# Designing a minibinder for a phage virion morphogenesis protein

The target was a phage virion morphogenesis protein from Nocardioides ginsengisoli, or possibly one domain of it. Its binding site combined an exposed strand edge with the surrounding helices and loops.

Target sequence: MGMRISGVKTSADRLRAVAARASDPSPVINQLPRVFAEHVSKTFATNGASVAKPWHALTPQYRALKAKSGSPHTLVLTGRLKQSFAPGAPYNIDRRSKNRLVWGTKAPHARLHQIGSAGGQLPARPMLVVTPELRREVRRKVRAYIVEGRR

The binder had 70 residues, with two helices lying between its first and second strands in the sequence.

Starting design: QTLKLYGMQFPGDSKDNKKEVEKLIKELEKLKKETDDPEIKEYLKALKKMKKEYDKNPNPNGQYAFVIDV

Folding the sequences together gives this model.
Amino acid sequence: MGMRISGVKTSADRLRAVAARASDPSPVINQLPRVFAEHVSKTFATNGASVAKPWHALTPQYRALKAKSGSPHTLVLTGRLKQSFAPGAPYNIDRRSKNRLVWGTKAPHARLHQIGSAGGQLPARPMLVVTPELRREVRRKVRAYIVEGRR
Amino acid sequence: QTLKLYGMQFPGDSKDNKKEVEKLIKELEKLKKETDDPEIKEYLKALKKMKKEYDKNPNPNGQYAFVIDV
């Protein structure tokens, strides 16, 4: 337990901790579903504005119906799609490995919402948009864990 | 360190996807009886077309996800 050696041992221990976290980033992988869920929740709450892809209304008739009584289809279809991003939901995709996450939805109408219908009457209302802000937040969390060991 | 974040569209299981489309069609037919919402009509048209696609080519594109590789 020499004084000259303890400084070298401490630096080697820090380097080994960084290397260990880089080789198994599963603790930060386990945090990312929440980051994605919050990002998607904001997309739904702002009708796409938060990702610079504002969702279009279908028709003036739809606006009139919604203003009068609220739209039942909005509650059913959009609500089911939004719910599919919840942890443990029937259509949720949450596949984790040591260094990989696949997180999303297999809801049957997800395609129609994301890219619209062929023939054009259902507009695209993208829910899964990779933005610069999302990239920064994910990168920040990964770096904070690997470099600093922070949650 | 290299971090890759992207959106992915990928096929699902064709049998389960067809069943889920059929189930949603039934539910929207029921809702259509309760409302005159044109968006429900357009979803029904599109879902029935998707069902026909599953009959010919199982599950052309059914799932959407974020993918992150650390």
């Amino acid at each position: 337990m020499g004084m000259r050696i303890s400084g070298v041992k401490t630096s080697a221990d820090r380097l080994r901790a960084v290397a260990a976290r880089a080789s198994d980033p599963s603790p930060v992988i386990n945090q990312l579903p929440r980051v994605f869920a919050e990002h998607v929740s904001k997309t739904f709450a702002t009708n796409g504005a938060s990702v610079a892809k504002p969702w279009h209304a279908l028709t003036p008739q739809y606006r009139a119906l919604k203003a009068k009584s609220g739209s039942p289809h909005t509650l059913v279809l959009t609500g089911r799609l939004k719910q599919s991003f919840a942890p443990g939901a029937p259509y949720n995709i949450d596949r984790r490995s040591k260094n990989r996450l696949v997180w999303g939805t297999k809801a049957p109408h997800a395609r129609l919402h994301q890219i619209g219908s062929a023939g054009g009457q259902l507009p695209a209302r993208p829910m899964l948009v990779v933005t610069p802000e999302l990239r920064r937040e994910v990168r920040r969390k990964v770096r904070a864990y690997i470099v600093e060991g922070r949650r | 360190q290299t971090l890759k974040l992207y959106g992915m569209q990928f096929p699902g299981d064709s049998k389960d996807n067809k069943k889920e489309v059929e189930k949603l069609i039934k539910e929207l037919e029921k809702l259509k009886k309760e409302t005159d919402d044109p968006e429900i009509k357009e979803y029904l048209k599109a879902l029935k077309k998707m069902k026909k696609e599953y009959d010919k080519n199982p599950n052309p594109n059914g799932q959407y996800a974020f993918v992150i590789d650390v």

Nobody measured binding here: every structure and outcome came from computation. In each round, we compare a variant with the best design so far. Substitutions always belong to the binder, and target residues are identified as such.

## The second strand and the helices

Round 1 tried I68->D/D69->E in the second strand, and predicted binding stayed about the same. Aspartate lost the isoleucine's contacts with target F36, L101 and V138, but still touched target L32 and kept the backbone hydrogen bond to target L101. Glutamate preserved the salt bridge to target R100. Perhaps the surviving strand pairing made the lost packing tolerable. The starting design stayed in place.

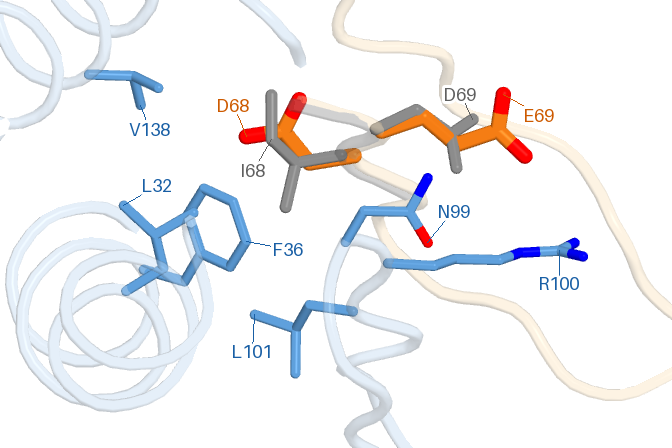
I68->D/D69->E, with old side chains in gray, new ones in orange, and target residues including L32, F36 and R100 in blue. These views use one predicted model apiece and draw its polar contacts as dashes; the discussion ignores those that don't recur across predictions.

Round 2, A46->S/G62->L, also made little difference to predicted binding and was set aside. In the second helix, serine rested against target L112 as alanine had. In the second strand, leucine only grazed the target, much like the glycine it replaced, so its extra bulk found little use.

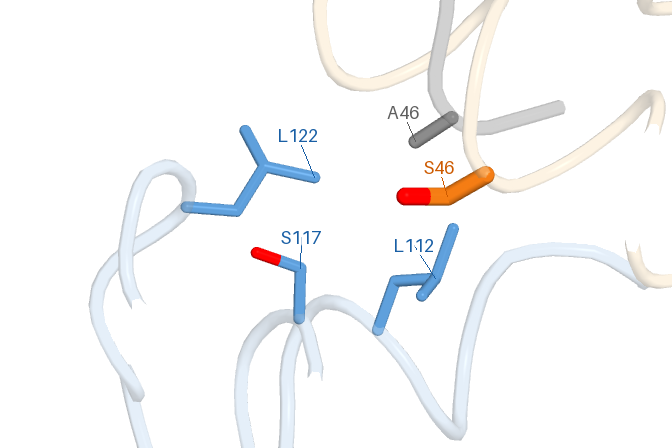
A46->S beside target L112, S117 and L122.

In round 3, Y43->L/F66->K was predicted to diminish binding, and was dropped. The second-helix leucine kept target L122 but no longer reached target L77 or L112. On the second strand, F66 had filled a largely hydrophobic pocket that included target F36, W103, L128, V130 and L134. Lysine retained the backbone pairing but packed only against target L128 and V130. A charge probably suited that pocket poorly, though either substitution could have done the damage.

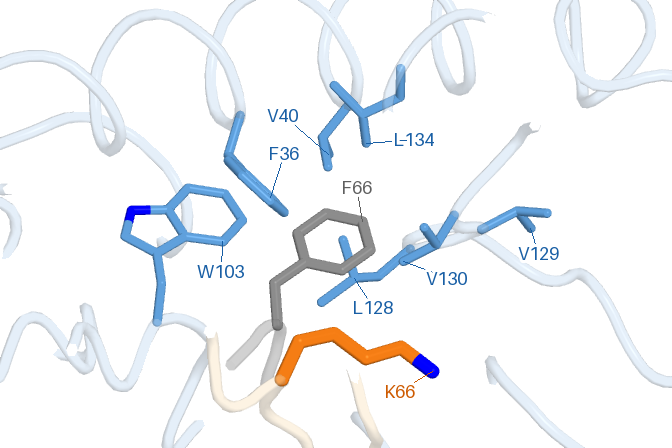
F66->K among target F36, W103, L128 and V130.

Round 4 brought D37->A/Y64->F, and the design was predicted to bind better. In the loop between the helices, alanine gave up hydrogen bonds to target S71 and H73 and lay against target Q61 and Y62. On the second strand, phenylalanine kept the backbone bond to target T105 and the packing against target R111 and Q114, while adding target A110 and I115. Removing the hydroxyl may have let the ring settle closer, but the two effects could not be separated. Both substitutions were carried forward.

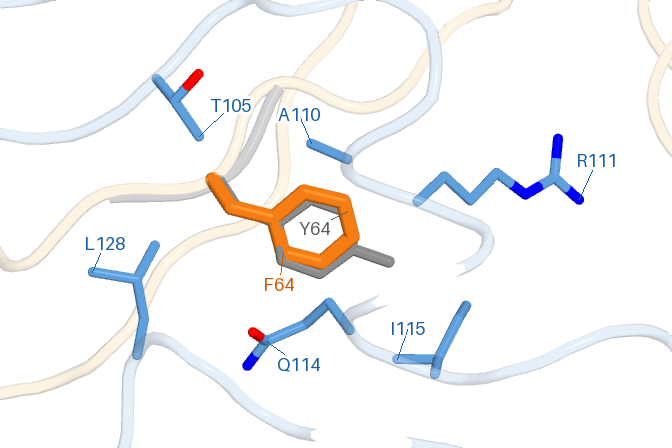
Y64->F near target T105, A110, R111, Q114 and I115.

## Along the first helix

With V21->L in round 5, predicted binding was essentially unchanged. Valine had only brushed target P108, and the longer leucine made firmer contact with it. That small addition apparently counted for little, and valine stayed.

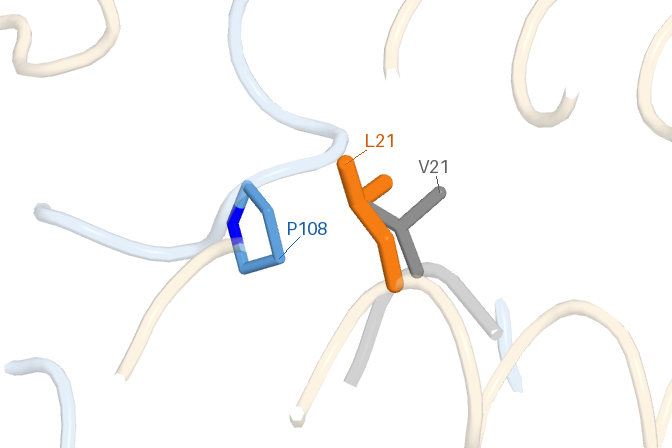
V21->L next to target P108.

Round 6 tested N17->M, which was predicted to boost binding. Asparagine had skimmed target K106 and P108, whereas methionine made no consistent contact. Elsewhere, binder K23 no longer sat close to the similarly charged target R80, but the contacts gave no clear explanation for the gain. M17 joined the best design so far.

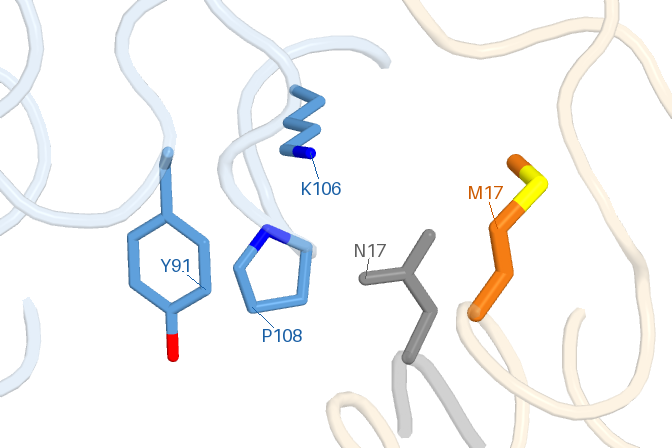
N17->M with target Y91, K106 and P108.

The round 7 variant, E20->V/E53->K, was predicted to bind far worse. Valine still lay against target Y91 and P108 but could not hydrogen-bond to the tyrosine. In the second helix, lysine removed the salt bridge to target R111 and found no lasting partner. Either polar loss could have mattered, and both glutamates were retained.

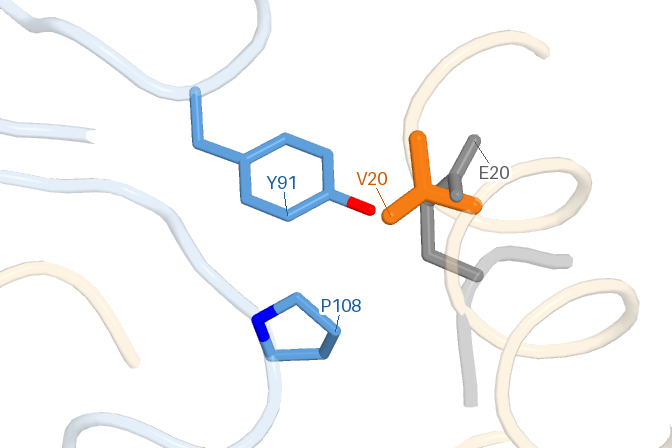
E20->V beside target Y91 and P108.

## The second strand and the tail

Round 8 paired I68->M/V70->Q, and this combination was predicted to bind better. Methionine kept the backbone bond to target L101 and the contact with target L32, while trading packing against target F36 and L101 for target I29 and V138. The terminal glutamine left target P25, I29 and V142, and lay against target N99 without valine's backbone bond. Flexible methionine may have fitted the hydrophobic surface better, or a polar chain end may have helped. Both were kept.

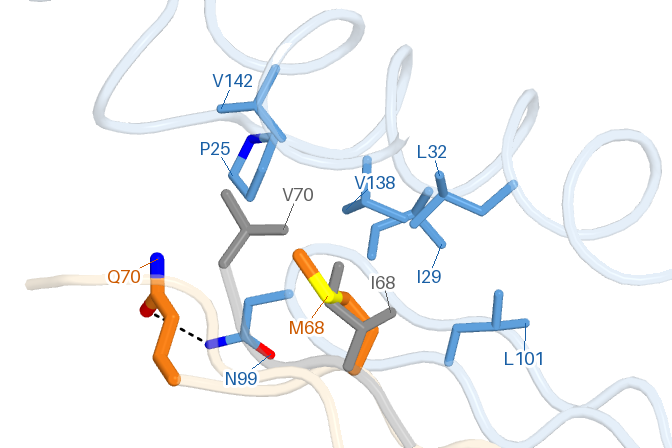
I68->M/V70->Q with target I29, L32, N99, L101 and V138.

In round 9, F64->D/Q70->V was predicted to diminish binding sharply. Aspartate kept its backbone bond and formed a salt bridge with target R111, but lost the ring's packing against target A110, R111 and Q114. Valine recovered target P25 and I29 and its backbone bond to target N99. Since earlier designs had tolerated valine, the missing ring seemed the likelier main cause. Neither substitution survived.

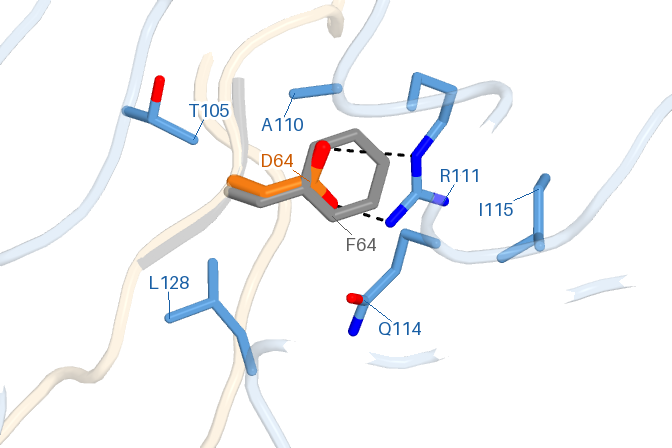
F64->D near target T105, A110, R111 and Q114.

## The faces of the helices

Round 10 made a single substitution in the second helix, M50->H, and the result was predicted to bind far worse. Methionine had spanned target R111 and L112, while histidine touched only the arginine. Farther away, binder L31 lost target P72 and V76. A rigid, polar ring was probably a poor cover for the target's leucine, and methionine remained.

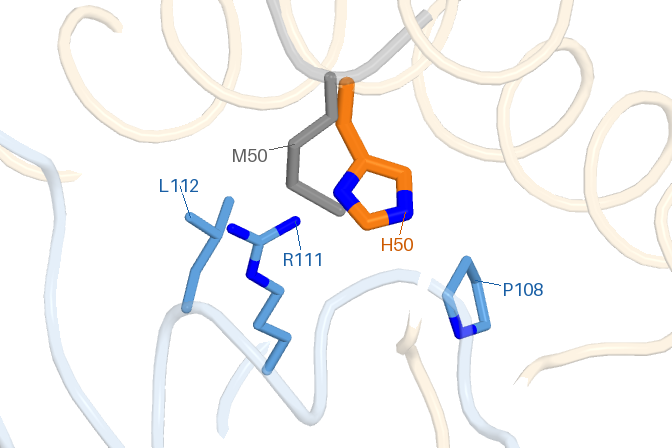
M50->H beside target P108, R111 and L112.

Next came L24->F/K49->F in round 11, a pair predicted to diminish binding. In the first helix, F24 kept target P108 and H109 and added target V76 and L77. In the second, F49 settled against target A118, which lysine had hardly reached. Binder E39 lost its hydrogen bond to target H73, but the contacts otherwise left the decline unexplained. The pair was discarded.

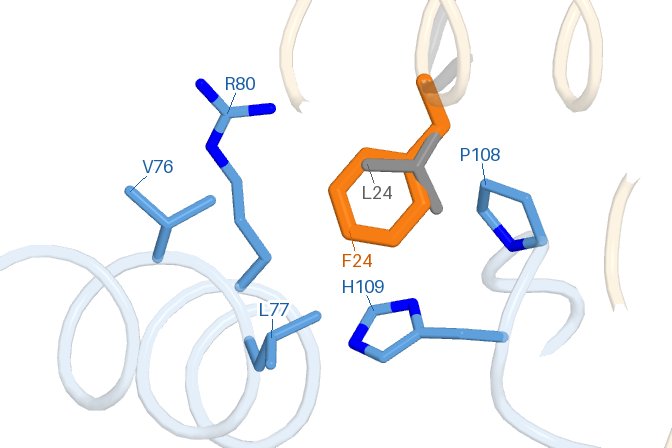
L24->F among target V76, L77, P108 and H109.

## The pocket around target F36

Round 12 introduced L5->K/F66->L, giving a design predicted to bind far worse. In the first strand, L5 had nestled among target F36, V130, L134, R135 and V138, with a backbone hydrogen bond to the arginine. Lysine lost all of this, and binder L3 moved onto part of that surface. Leucine at position 66 kept the strand pairing but lost target H39, V129, V130 and L134. Both changes plausibly weakened the same hydrophobic cluster, and neither was adopted.

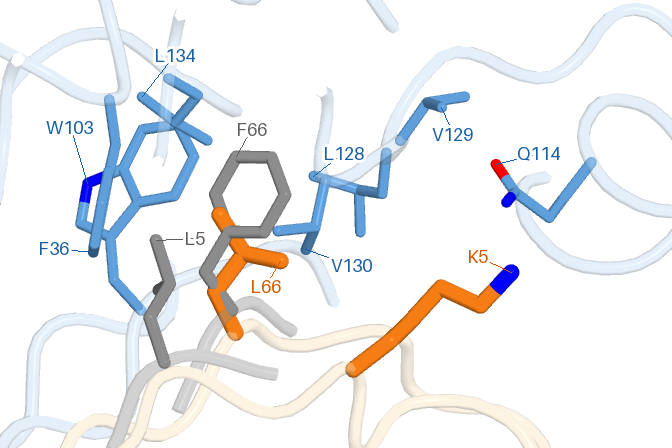
L5->K/F66->L with target F36, W103, L128, V130 and L134.

A46->H/F66->Y, in round 13, was also predicted to bind far worse. Histidine still touched target L112. Tyrosine kept most of the phenylalanine's contacts, losing target H39 and adding a hydrogen bond to the backbone of target V129. Those modest changes hardly explained so large a drop. Position 46 had tolerated serine but may have lacked room for histidine, or burying the tyrosine hydroxyl may have been costly. The best design so far stood.

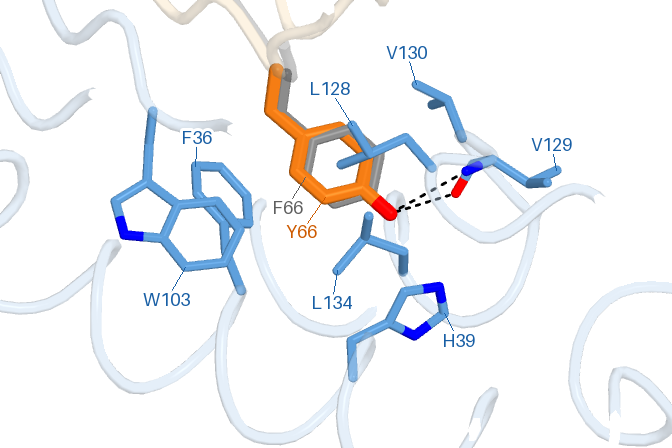
F66->Y among target F36, H39, W103 and V129.

## The helices near their connecting loop

In round 14, L31->V/E39->M was predicted to diminish binding. Leucine had lain against target P72, H73 and V76, a patch the shorter valine scarcely reached. Methionine turned toward target Y62 and L65, giving up the glutamate's hydrogen bond to target H73 and its packing against target H73 and L77. Together they probably loosened the hold around that histidine, and they were left behind.

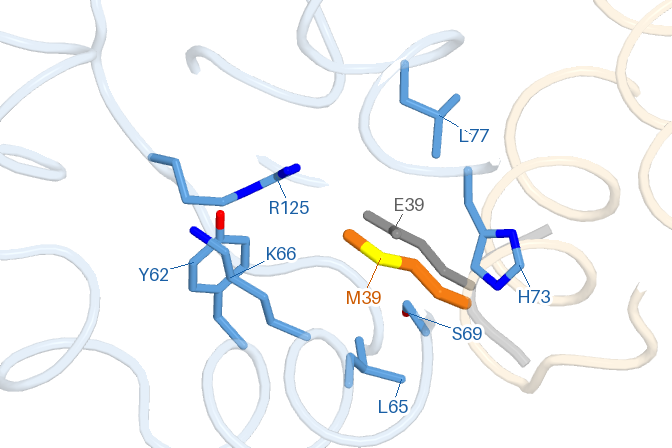
E39->M with target Y62, L65, H73 and L77.

Round 15 tried E42->L, and the design was predicted to bind about as well as before. Leucine met target Q121 and L122 just as glutamate had, suggesting that this second-helix contact did not depend on charge. Binder E39 lost touch with target H73 without an evident net cost. Glutamate stayed.

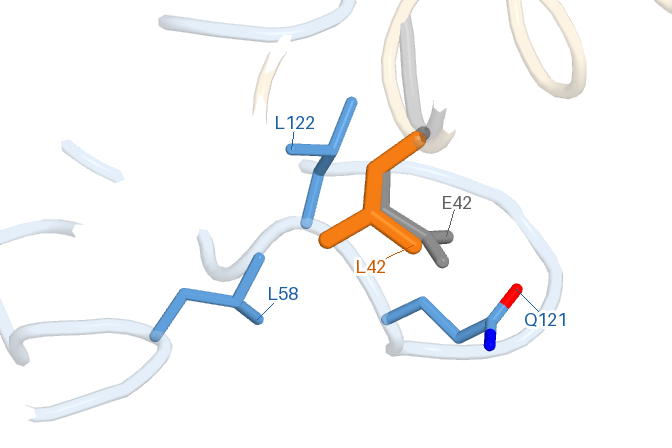
E42->L near target L58, Q121 and L122.

## Around the ends of the second strand

With Q63->E/Q70->L in round 16, the design was predicted to bind far worse. Glutamate kept target I93 and K106 and added a salt bridge to target R95. Leucine gained target P25, V28, I29 and V142, plus a backbone bond to target N99. However, binder L5 lost target F36, V130 and L134 to binder L3. That rearrangement may have outweighed the local gains, and the pair was not retained.

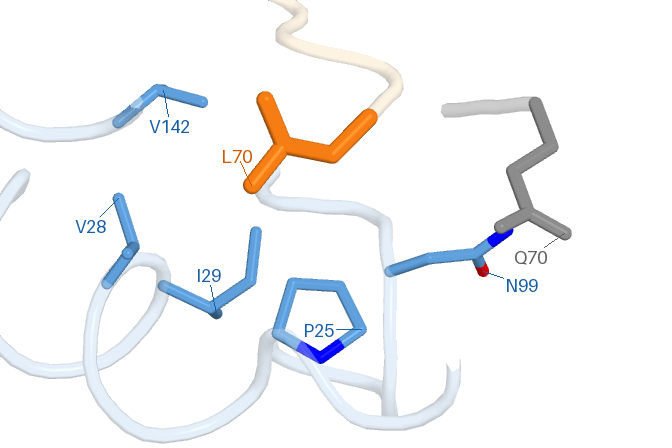
Q70->L, with the old binder laid onto the new pose, beside target P25, V28, I29, N99 and V142.

## The whole interface

The best design overall came from round 8. It carried N17->M/D37->A/Y64->F/I68->M/V70->Q and was predicted to bind far better than the start, with a confidently modelled interface.

Final design: QTLKLYGMQFPGDSKDMKKEVEKLIKELEKLKKETDAPEIKEYLKALKKMKKEYDKNPNPNGQFAFVMDQ

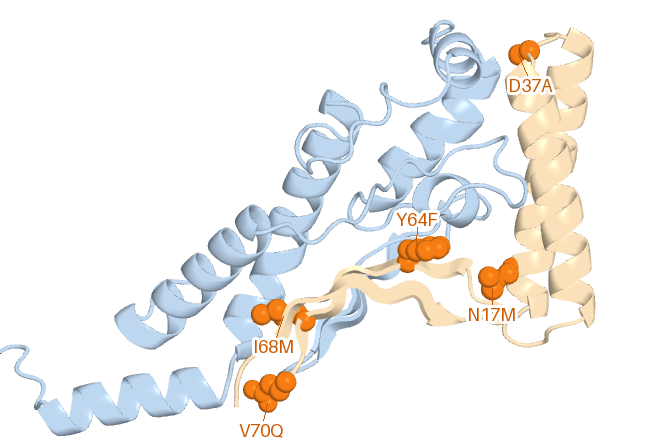
The final complex, with the target in pale blue, the binder in pale orange, and side chains that differ from the start as orange spheres.

So what did this target want? The predictions favored a binder strand paired with the backbone of target L101, W103 and T105, carrying phenylalanines at positions 64 and 66, with binder L5 sharing the pocket around target F36. They also favored binder M68 together with a polar Q70, although position 68 had tolerated aspartate.

On the binder's helices, the clearest preference was for methionine over histidine at position 50, against target L112. The favored design also had a small residue at 46, tyrosine at 43, leucines at 24 and 31, and glutamates at 20 and 53 facing target Y91 and R111. Most of those preferences rested on paired substitutions and remained tentative. Binder M17 helped without a steady contact, while positions 21 and 42 accepted leucine without benefit.

The predictions disfavored variants that put charges at binder positions 5, 64 or 66, replaced F66 even conservatively, or removed E20 and E53 together. They also argued against adding bulk merely to gain contacts, especially where the existing hydrophobic packing shifted as a result.